# Side-chain changes in a minibinder against a DUF2147 domain-containing protein

The starting design was a 91-residue helical minibinder that lay across the strands and adjoining loops of its target, a DUF2147 domain-containing protein. All structures and outcomes described here were computed, not measured.

Target sequence: MRKLKLAAAVLLSGLSSLVFAQDISGIWQNIDDKTGSSKALIEIRKDSNGAYIGKIIKVTPRPGYTPKETCVNCPPPYTNKPILGLDVLTGLQHDKDLDYKGGKIIDPLSGKIYSMKAKLSPNGKRLQLRGYVGVSALGRTQIWIRQE

Starting binder sequence: QEPPNATPEERNNQRYYQVLKERQYARANALLAQLGRPGLAASFRATEDLDLEDRVAVLVALGVSQADAEAYVNAHYGDEGLDELYARFDQ

The two are predicted to dock like this:
């Protein structure tokens, strides 16, 4: 009885982990919508409080785009921080099903900070990020593509 | 300026965004028609590379109310039907 209860608990925990292995943690590509090339790689990880943080881990130069090295136009706490390694996505939390909410995202070129929510695609390969302004709910959706 | 030798993945991403943009502009054009301003479709499309606030400001400068311009830009960037689109391009 004790061994069976322990094995059942482990199996259920393992099964639950396998079923939800497609959460948003991982490495994501921000894609240039004209060329289809990766502009940047963002690593999403869960912090100790259970919120998701997205860090820029690679920036790819391309024709007509020379990446800035620092967040010169950015408000605190981002002011003059290096863009490579910057936590551009913060505070995002799982809501229900494939939905995530309560996040912030910064555009390190303009310094603009948006509220954001996200939805993971059913196959786990695409992340819809909707950045929006203030109380007006004016927003724009970006799509990031899982690298692996 | 053009990518000379796009990989298969890059070409698939280009096709994905082309279809996404077609859906977004079809939605936007329907809204402009509902506002009685179908002639603004080309002007709005010309702002494709601008930030959200600038796209709103262009519509306002062209005579759309602030509230309607915000609703229009917000609807243009709507996310309905994207799961079907993902299935088409993730396989």
């Amino acid at each position: 009885m004790r061994k069976l209860k322990l094995a059942a608990a482990v199996l259920l925990s393992g099964l639950s982990s396998l079923v939800f292995a497609q959460d948003i943690s991982g490495i994501w590509q921000n894609i240039d919508d004209k060329t289809g090339s990766s502009k940047a790689l963002i690593e999403i990880r869960k912090d100790s409080n259970g919120a998701y943080i997205g860090k820029i881990i690679k920036v790819t130069p391309r024709p007509g785009y020379t990446p800035k090295e620092t967040c010169v136009n950015c408000p605190p706490p981002y002011t003059n921080k290096p863009i490579l390694g910057l936590d551009v996505l913060t505070g995002l939390q799982h809501d229900k099903d494939l939905d995530y909410k309560g996040g912030k995202i910064i555009d390190p070129l303009s310094g603009k900070i948006y509220s954001m929510k996200a939805k993971l695609s059913p196959n786990g390969k695409r992340l819809q990020l909707r950045g929006y302004v203030g109380v007006s709910a004016l927003g724009r959706t970006q799509i990031w593509i899982r690298q692996e | 300026q053009e990518p000379p030798n796009a990989t298969p993945e890059e070409r698939n991403n280009q096709r994905y965004y082309q279809v996404l943009k077609e859906r977004q502009y079809a939605r936007a054009n329907a809204l402009l028609a509902q506002l009685g301003r179908p002639g603004l479709a080309a002007s709005f499309r010309a702002t494709e590379d601008l930030d959200l606030e600038d796209r709103v400001a262009v519509l306002v400068a062209l005579g759309v109310s602030q509230a309607d311009a915000e609703a229009y830009v917000n609807a243009h960037y709507g996310d309905e039907g994207l799961d079907e689109l993902y299935a088409r391009f993730d396989q």

Binder helix 1 ran along target Ile31, Ile143 and the loop from Asp33 to Ser37. Helices 3 and 4 gathered around target Leu138, while helix 5 and the tail reached target Arg126 and Gln128. Each candidate was made from and compared with the reference, the best design up to that point.

(1) P3L+D90H made for a worse predicted binder. Binder Asp90 had formed a salt bridge with target Arg126 and hydrogen bonds with Asn123 and Lys125, whereas His90 only grazed target Ile145. Binder Leu3 kept the proline's contact with target Thr35, so losing the carboxylate was the likelier cause.

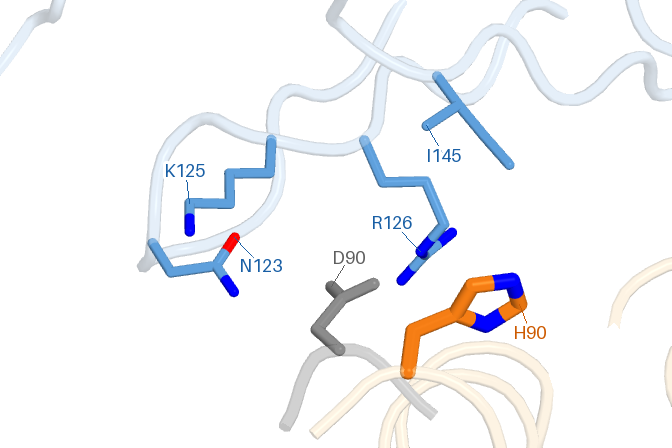
D90H is shown near target Asn123, Lys125 and Arg126, with the old side chain gray, the new one orange and target residues blue. Only one of the repeated predictions is pictured each time, with dashes for its possible hydrogen bonds; the text goes by what most predictions agree on, which may be fewer bonds.

(2) K21W+Y86M left predicted binding about level with the reference, which was retained. Binder Trp21 lacked the lysine's salt bridge to target Asp33, but also its repulsion from Lys34. Binder Met86 lay against target Lys119 and Ser121, giving up the tyrosine's contacts with Arg126, Gln128 and Ile143. Gains and losses may have cancelled.

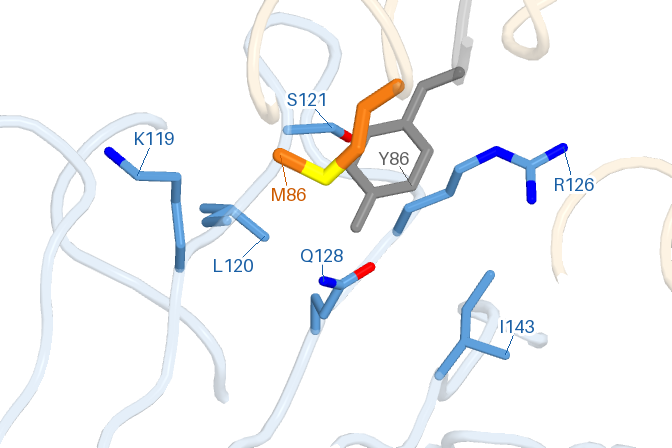
Y86M is shown with target Lys119, Ser121, Arg126, Gln128 and Ile143.

(3) After Y77Q+Y86T, the computed affinity was lower. Binder Tyr77 had rested against target Arg140, and binder Tyr86 against target Ser121, Arg126 and Ile143. Neither smaller, polar replacement held a consistent contact, and the binder sat differently, suggesting that one or both rings had helped position it.

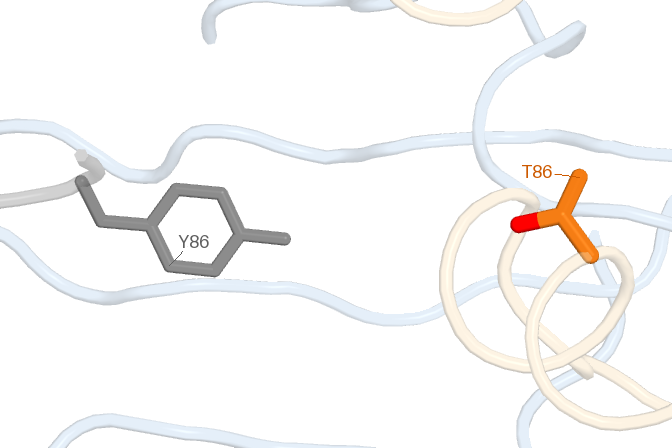
Y86T is shown with the old binder laid onto the new pose.

(4) Y17F, in helix 1, was predicted to favor binding, and this candidate became the reference. Binder Tyr17 had touched target Ile31 and Asp33 and hydrogen-bonded to the Ile143 backbone. Phe17 lost that bond, kept the other contacts and added packing against target Ile143 and Ile145. This isoleucine-rich patch apparently suited a plain ring better than a hydroxyl, which is costly to remove from water.

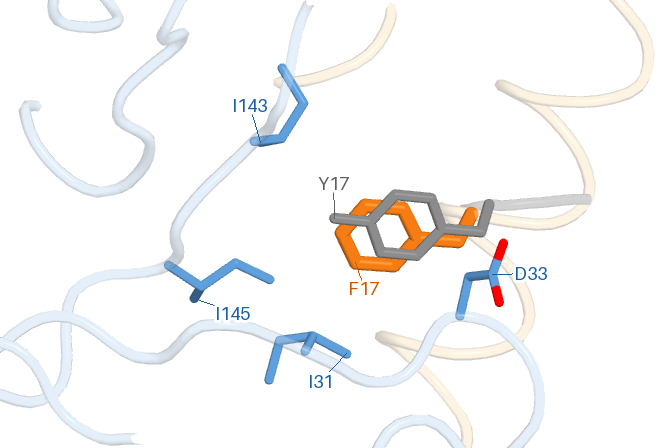
Y17F is shown among target Ile31, Asp33, Ile143 and Ile145.

(5) V73Q+F89Y gave a poorer modelled binder. Binder Val73 had made hydrophobic contact with target Leu138, but polar Gln73 merely brushed target Gly139. Binder position 89 stayed at the fringe of target Arg126 with either ring, which pointed to the valine as the greater loss.

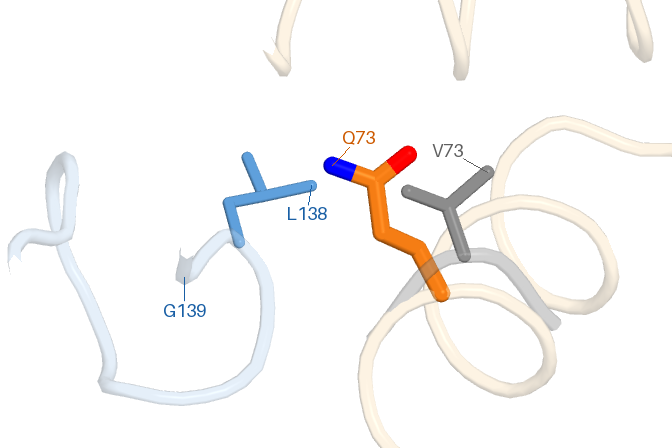
V73Q is shown beside target Leu138 and Gly139.

(6) With N12Q+V56Y, predicted binding fell below the reference. Binder position 12 lost a marginal contact with target Arg126, while Tyr56 in helix 3 met target Leu138 as the valine had. The larger ring may have fitted less well, but the contacts offered no clear explanation.

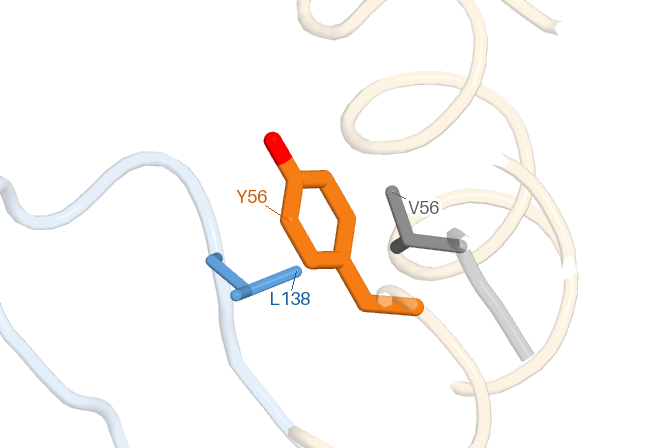
V56Y is shown against target Leu138.

(7) After L50Y+D90V, the expected affinity was lower. Binder Tyr50, in a loop, gained a hydrogen bond from its backbone to target Arg140. Nonpolar Val90, however, could not reproduce the aspartate's bonds to target Asn123 and Arg126, a loss that probably outweighed the gain.

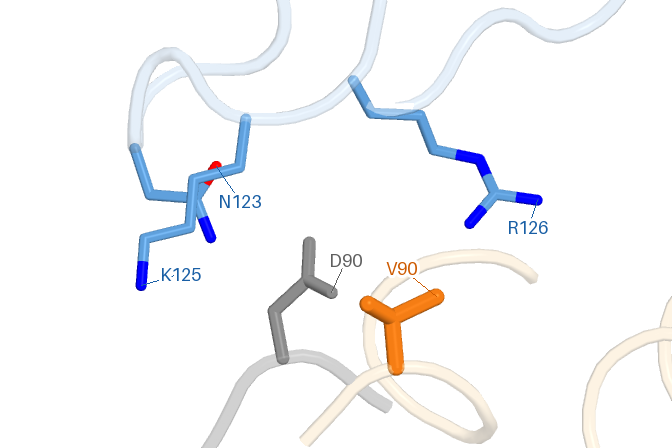
D90V is shown with target Asn123, Lys125 and Arg126.

(8) Q14R+Y16F, both in helix 1, favored modelled binding and were carried forward with Y17F. Binder Arg14 lay along target Lys34 and Thr35, where the glutamine had touched Thr35 and bonded to the Lys34 backbone. Binder Phe16 kept the tyrosine's packing against target Arg126 and Ile143, so the hydroxyl appeared dispensable. Binder Asp79 also gained contacts with target Gln128 and Thr141. Neither change could be credited alone.

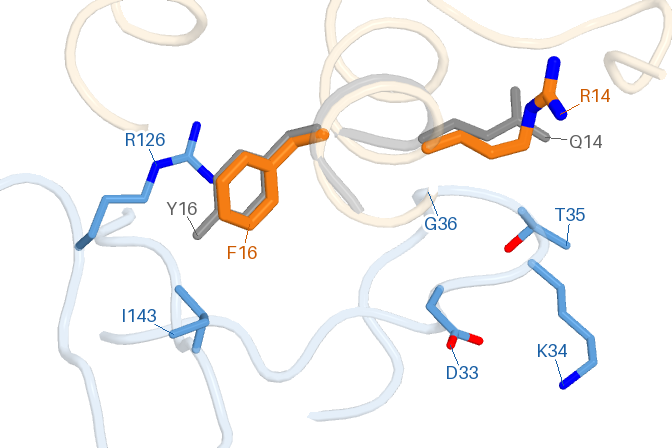
Q14R+Y16F is shown with target Lys34, Thr35, Arg126 and Ile143.

(9) R14T+F17L produced a weaker predicted binder. Binder Thr14 engaged target Gly36 instead of Lys34 and Thr35, and binder Asn13 lost its own hold on that glycine. Binder Leu17 reached the same target residues as the phenylalanine. Either the rearranged loop contacts or the missing ring could have been responsible.

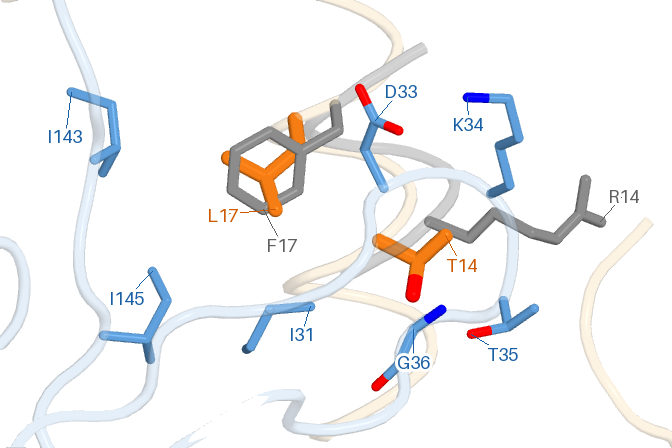
R14T+F17L is shown with target Ile31, Lys34, Thr35, Gly36 and Ile143.

(10) L20F+Y77I sent computed binding far below the reference. Binder Phe20 gained packing against target Thr141 and Ile143, but binder Ile77 lost both the tyrosine's contact with target Arg140 and its backbone hydrogen bond to Arg130. Binder Asn74 also released target Arg130. As in candidate 3, removing Tyr77 seemed to unsettle the interface.

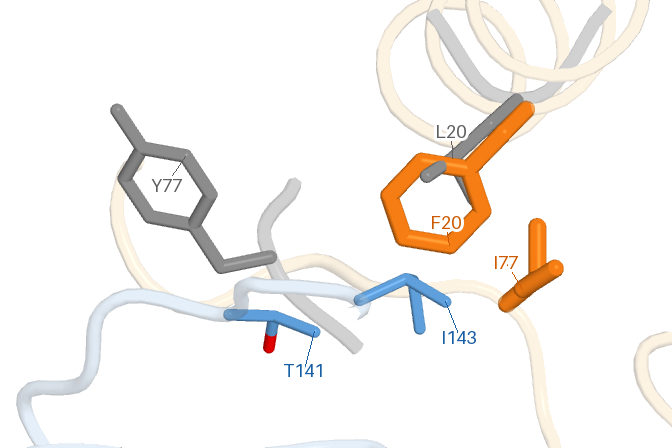
L20F+Y77I is shown with target Thr141 and Ile143, the old binder laid onto the new pose.

(11) After N12H+Y86N, the predicted affinity was lower. Binder position 12 remained peripheral. Binder Asn86 still touched target Arg126, but lacked the tyrosine's packing against Ser121 and Ile143 and its hydrogen bond to Gln128. The small amide was probably too short to span this surface.

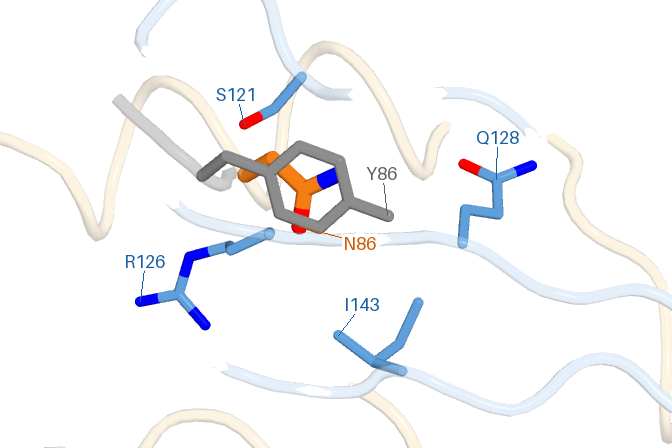
Y86N is shown with target Ser121, Arg126, Gln128 and Ile143.

(12) N13Q+D90E was predicted to disfavor binding strongly. Binder Asn13 had fitted against target Ile31 and bonded to the Gly36 backbone, while binder Asp90 had paired with target Arg126. The candidate could not be placed reliably, so its contacts were unknown. Each change added only a methylene group, suggesting that length mattered at one or both sites.

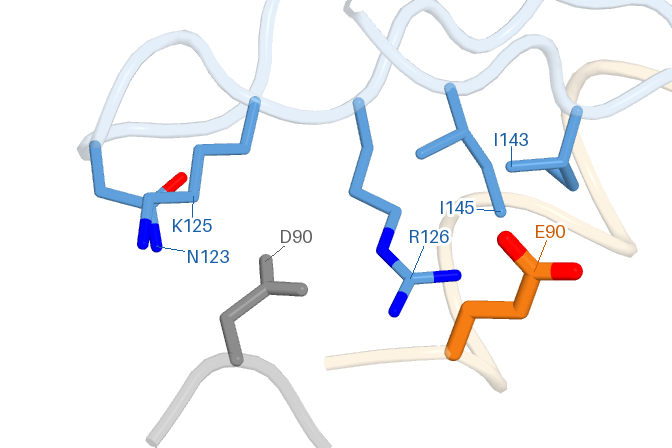
D90E is shown near target Asn123, Lys125 and Arg126, with the candidate laid onto the earlier design's pose.

(13) E53D+N74D made for a worse binder in the model. Binder Asp53 kept the salt bridge to target Lys112, and binder Asp74 turned a hydrogen bond with target Arg130 into a salt bridge. These local contacts did not explain the decline, although binder Asp79 lost contacts with target Gln128 and Thr141.

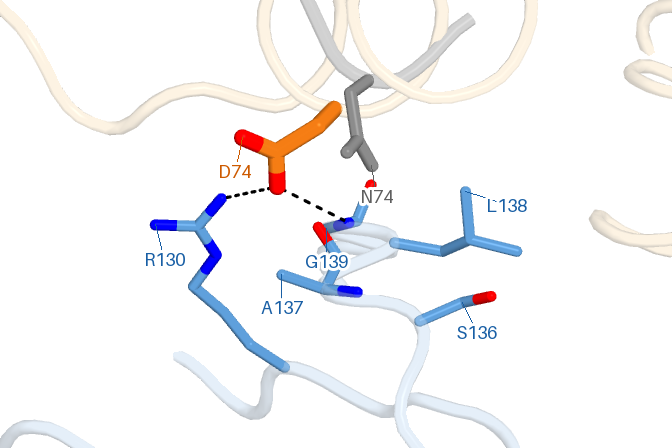
N74D is shown with target Arg130, Leu138 and Gly139.

(14) With E10Y, predicted binding was down against the reference. Binder Glu10 had hydrogen-bonded to target Ser37, whereas Tyr10 bonded to the target Thr35 backbone and covered more of the loop. Nearby, binder Asn13 lost its packing against target Ile31 and its bond to Gly36, so the bulky ring may have displaced a useful neighbor.

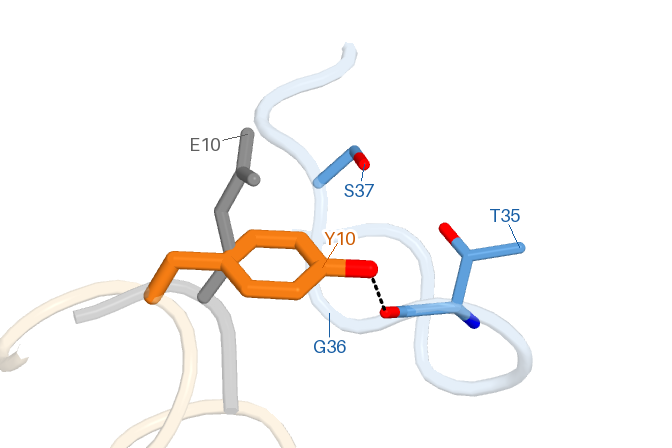
E10Y is shown along target Thr35, Gly36 and Ser37.

(15) After F16I+Q91R, the modelled affinity was far lower. Binder Phe16 had covered target Arg126 and Ile143, but Ile16 scarcely reached the arginine. The binder's terminal residue lost only a faint contact with target Lys125. The missing ring was the likelier cause, though added positive charge near this basic patch may have contributed.

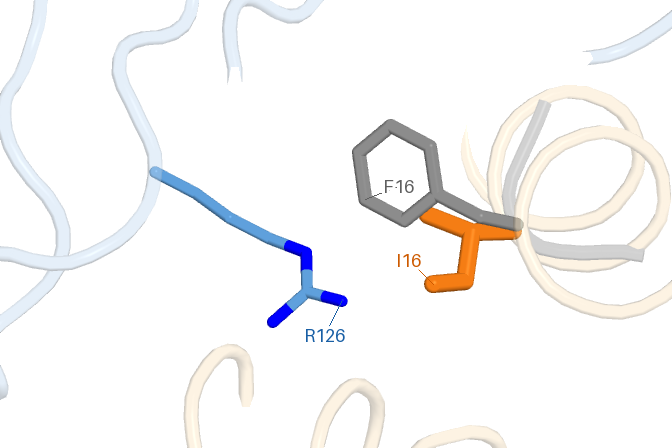
F16I is shown near target Arg126, with the old binder laid onto the new pose.

(16) Y72V+D79E favored predicted binding, and both changes were kept. Binder Asp79, in a loop, had touched target Gln128 and Thr141 but hydrogen-bonded only to the glutamine. The longer Glu79 bonded to both. Binder position 72 made no lasting target contact before or after, so the glutamate's reach was the more plausible explanation, although it was not tested alone.

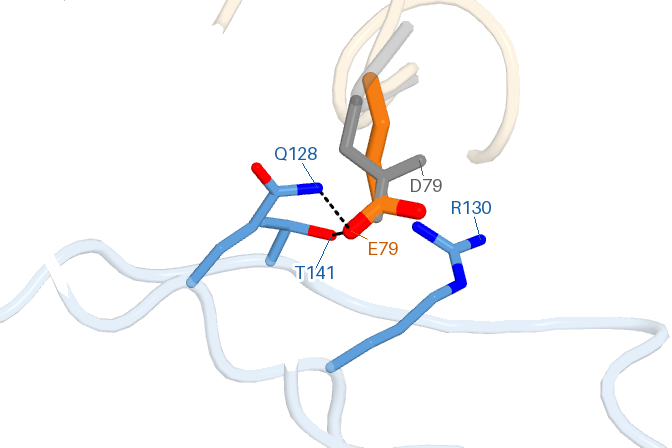
D79E is shown with target Gln128, Arg130 and Thr141.

Candidate 16 was the best design overall. It carried Q14R+Y16F+Y17F+Y72V+D79E, had a confidently modelled interface and was predicted to bind far better than the start.

Final binder sequence: QEPPNATPEERNNRRFFQVLKERQYARANALLAQLGRPGLAASFRATEDLDLEDRVAVLVALGVSQADAEAVVNAHYGEEGLDELYARFDQ

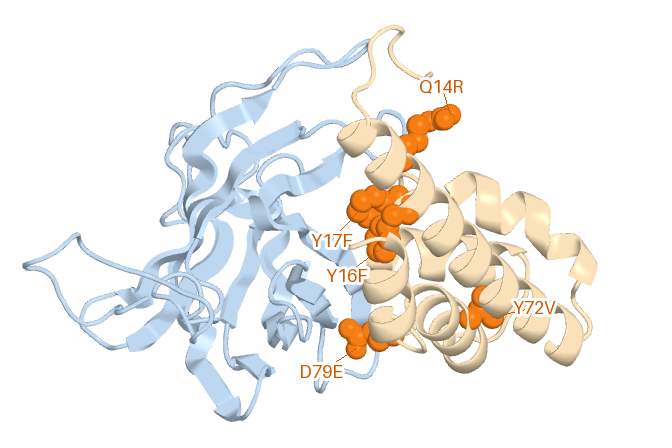
The final complex is shown with the target pale blue, the binder pale orange and the side chains that differ from the start as orange spheres.

The predictions favored phenylalanines at binder positions 16 and 17, over target Ile31, Ile143 and Arg126, and compact valines at binder positions 56 and 73, around target Leu138. They also favored binder Tyr77 against target Arg140 and a large side chain at binder position 86, where tyrosine was retained and methionine appeared tolerable. The preferred polar residues on the binder were Glu10, Asn13 and Arg14 along the target's Lys34 to Ser37 loop, Asn74 at target Arg130, Glu79 at target Gln128 and Thr141, and Asp90 at target Arg126.

Only Y17F and E10Y were tested singly, so the other preferences remained inferences from paired changes. Within that limit, the predictions favored designs that avoided removing the rings at binder positions 16, 17 and 77, adding bulk at 10 or 56, placing a polar side chain at 73 or a small polar one at 86, lengthening Asn13 or replacing Asp90.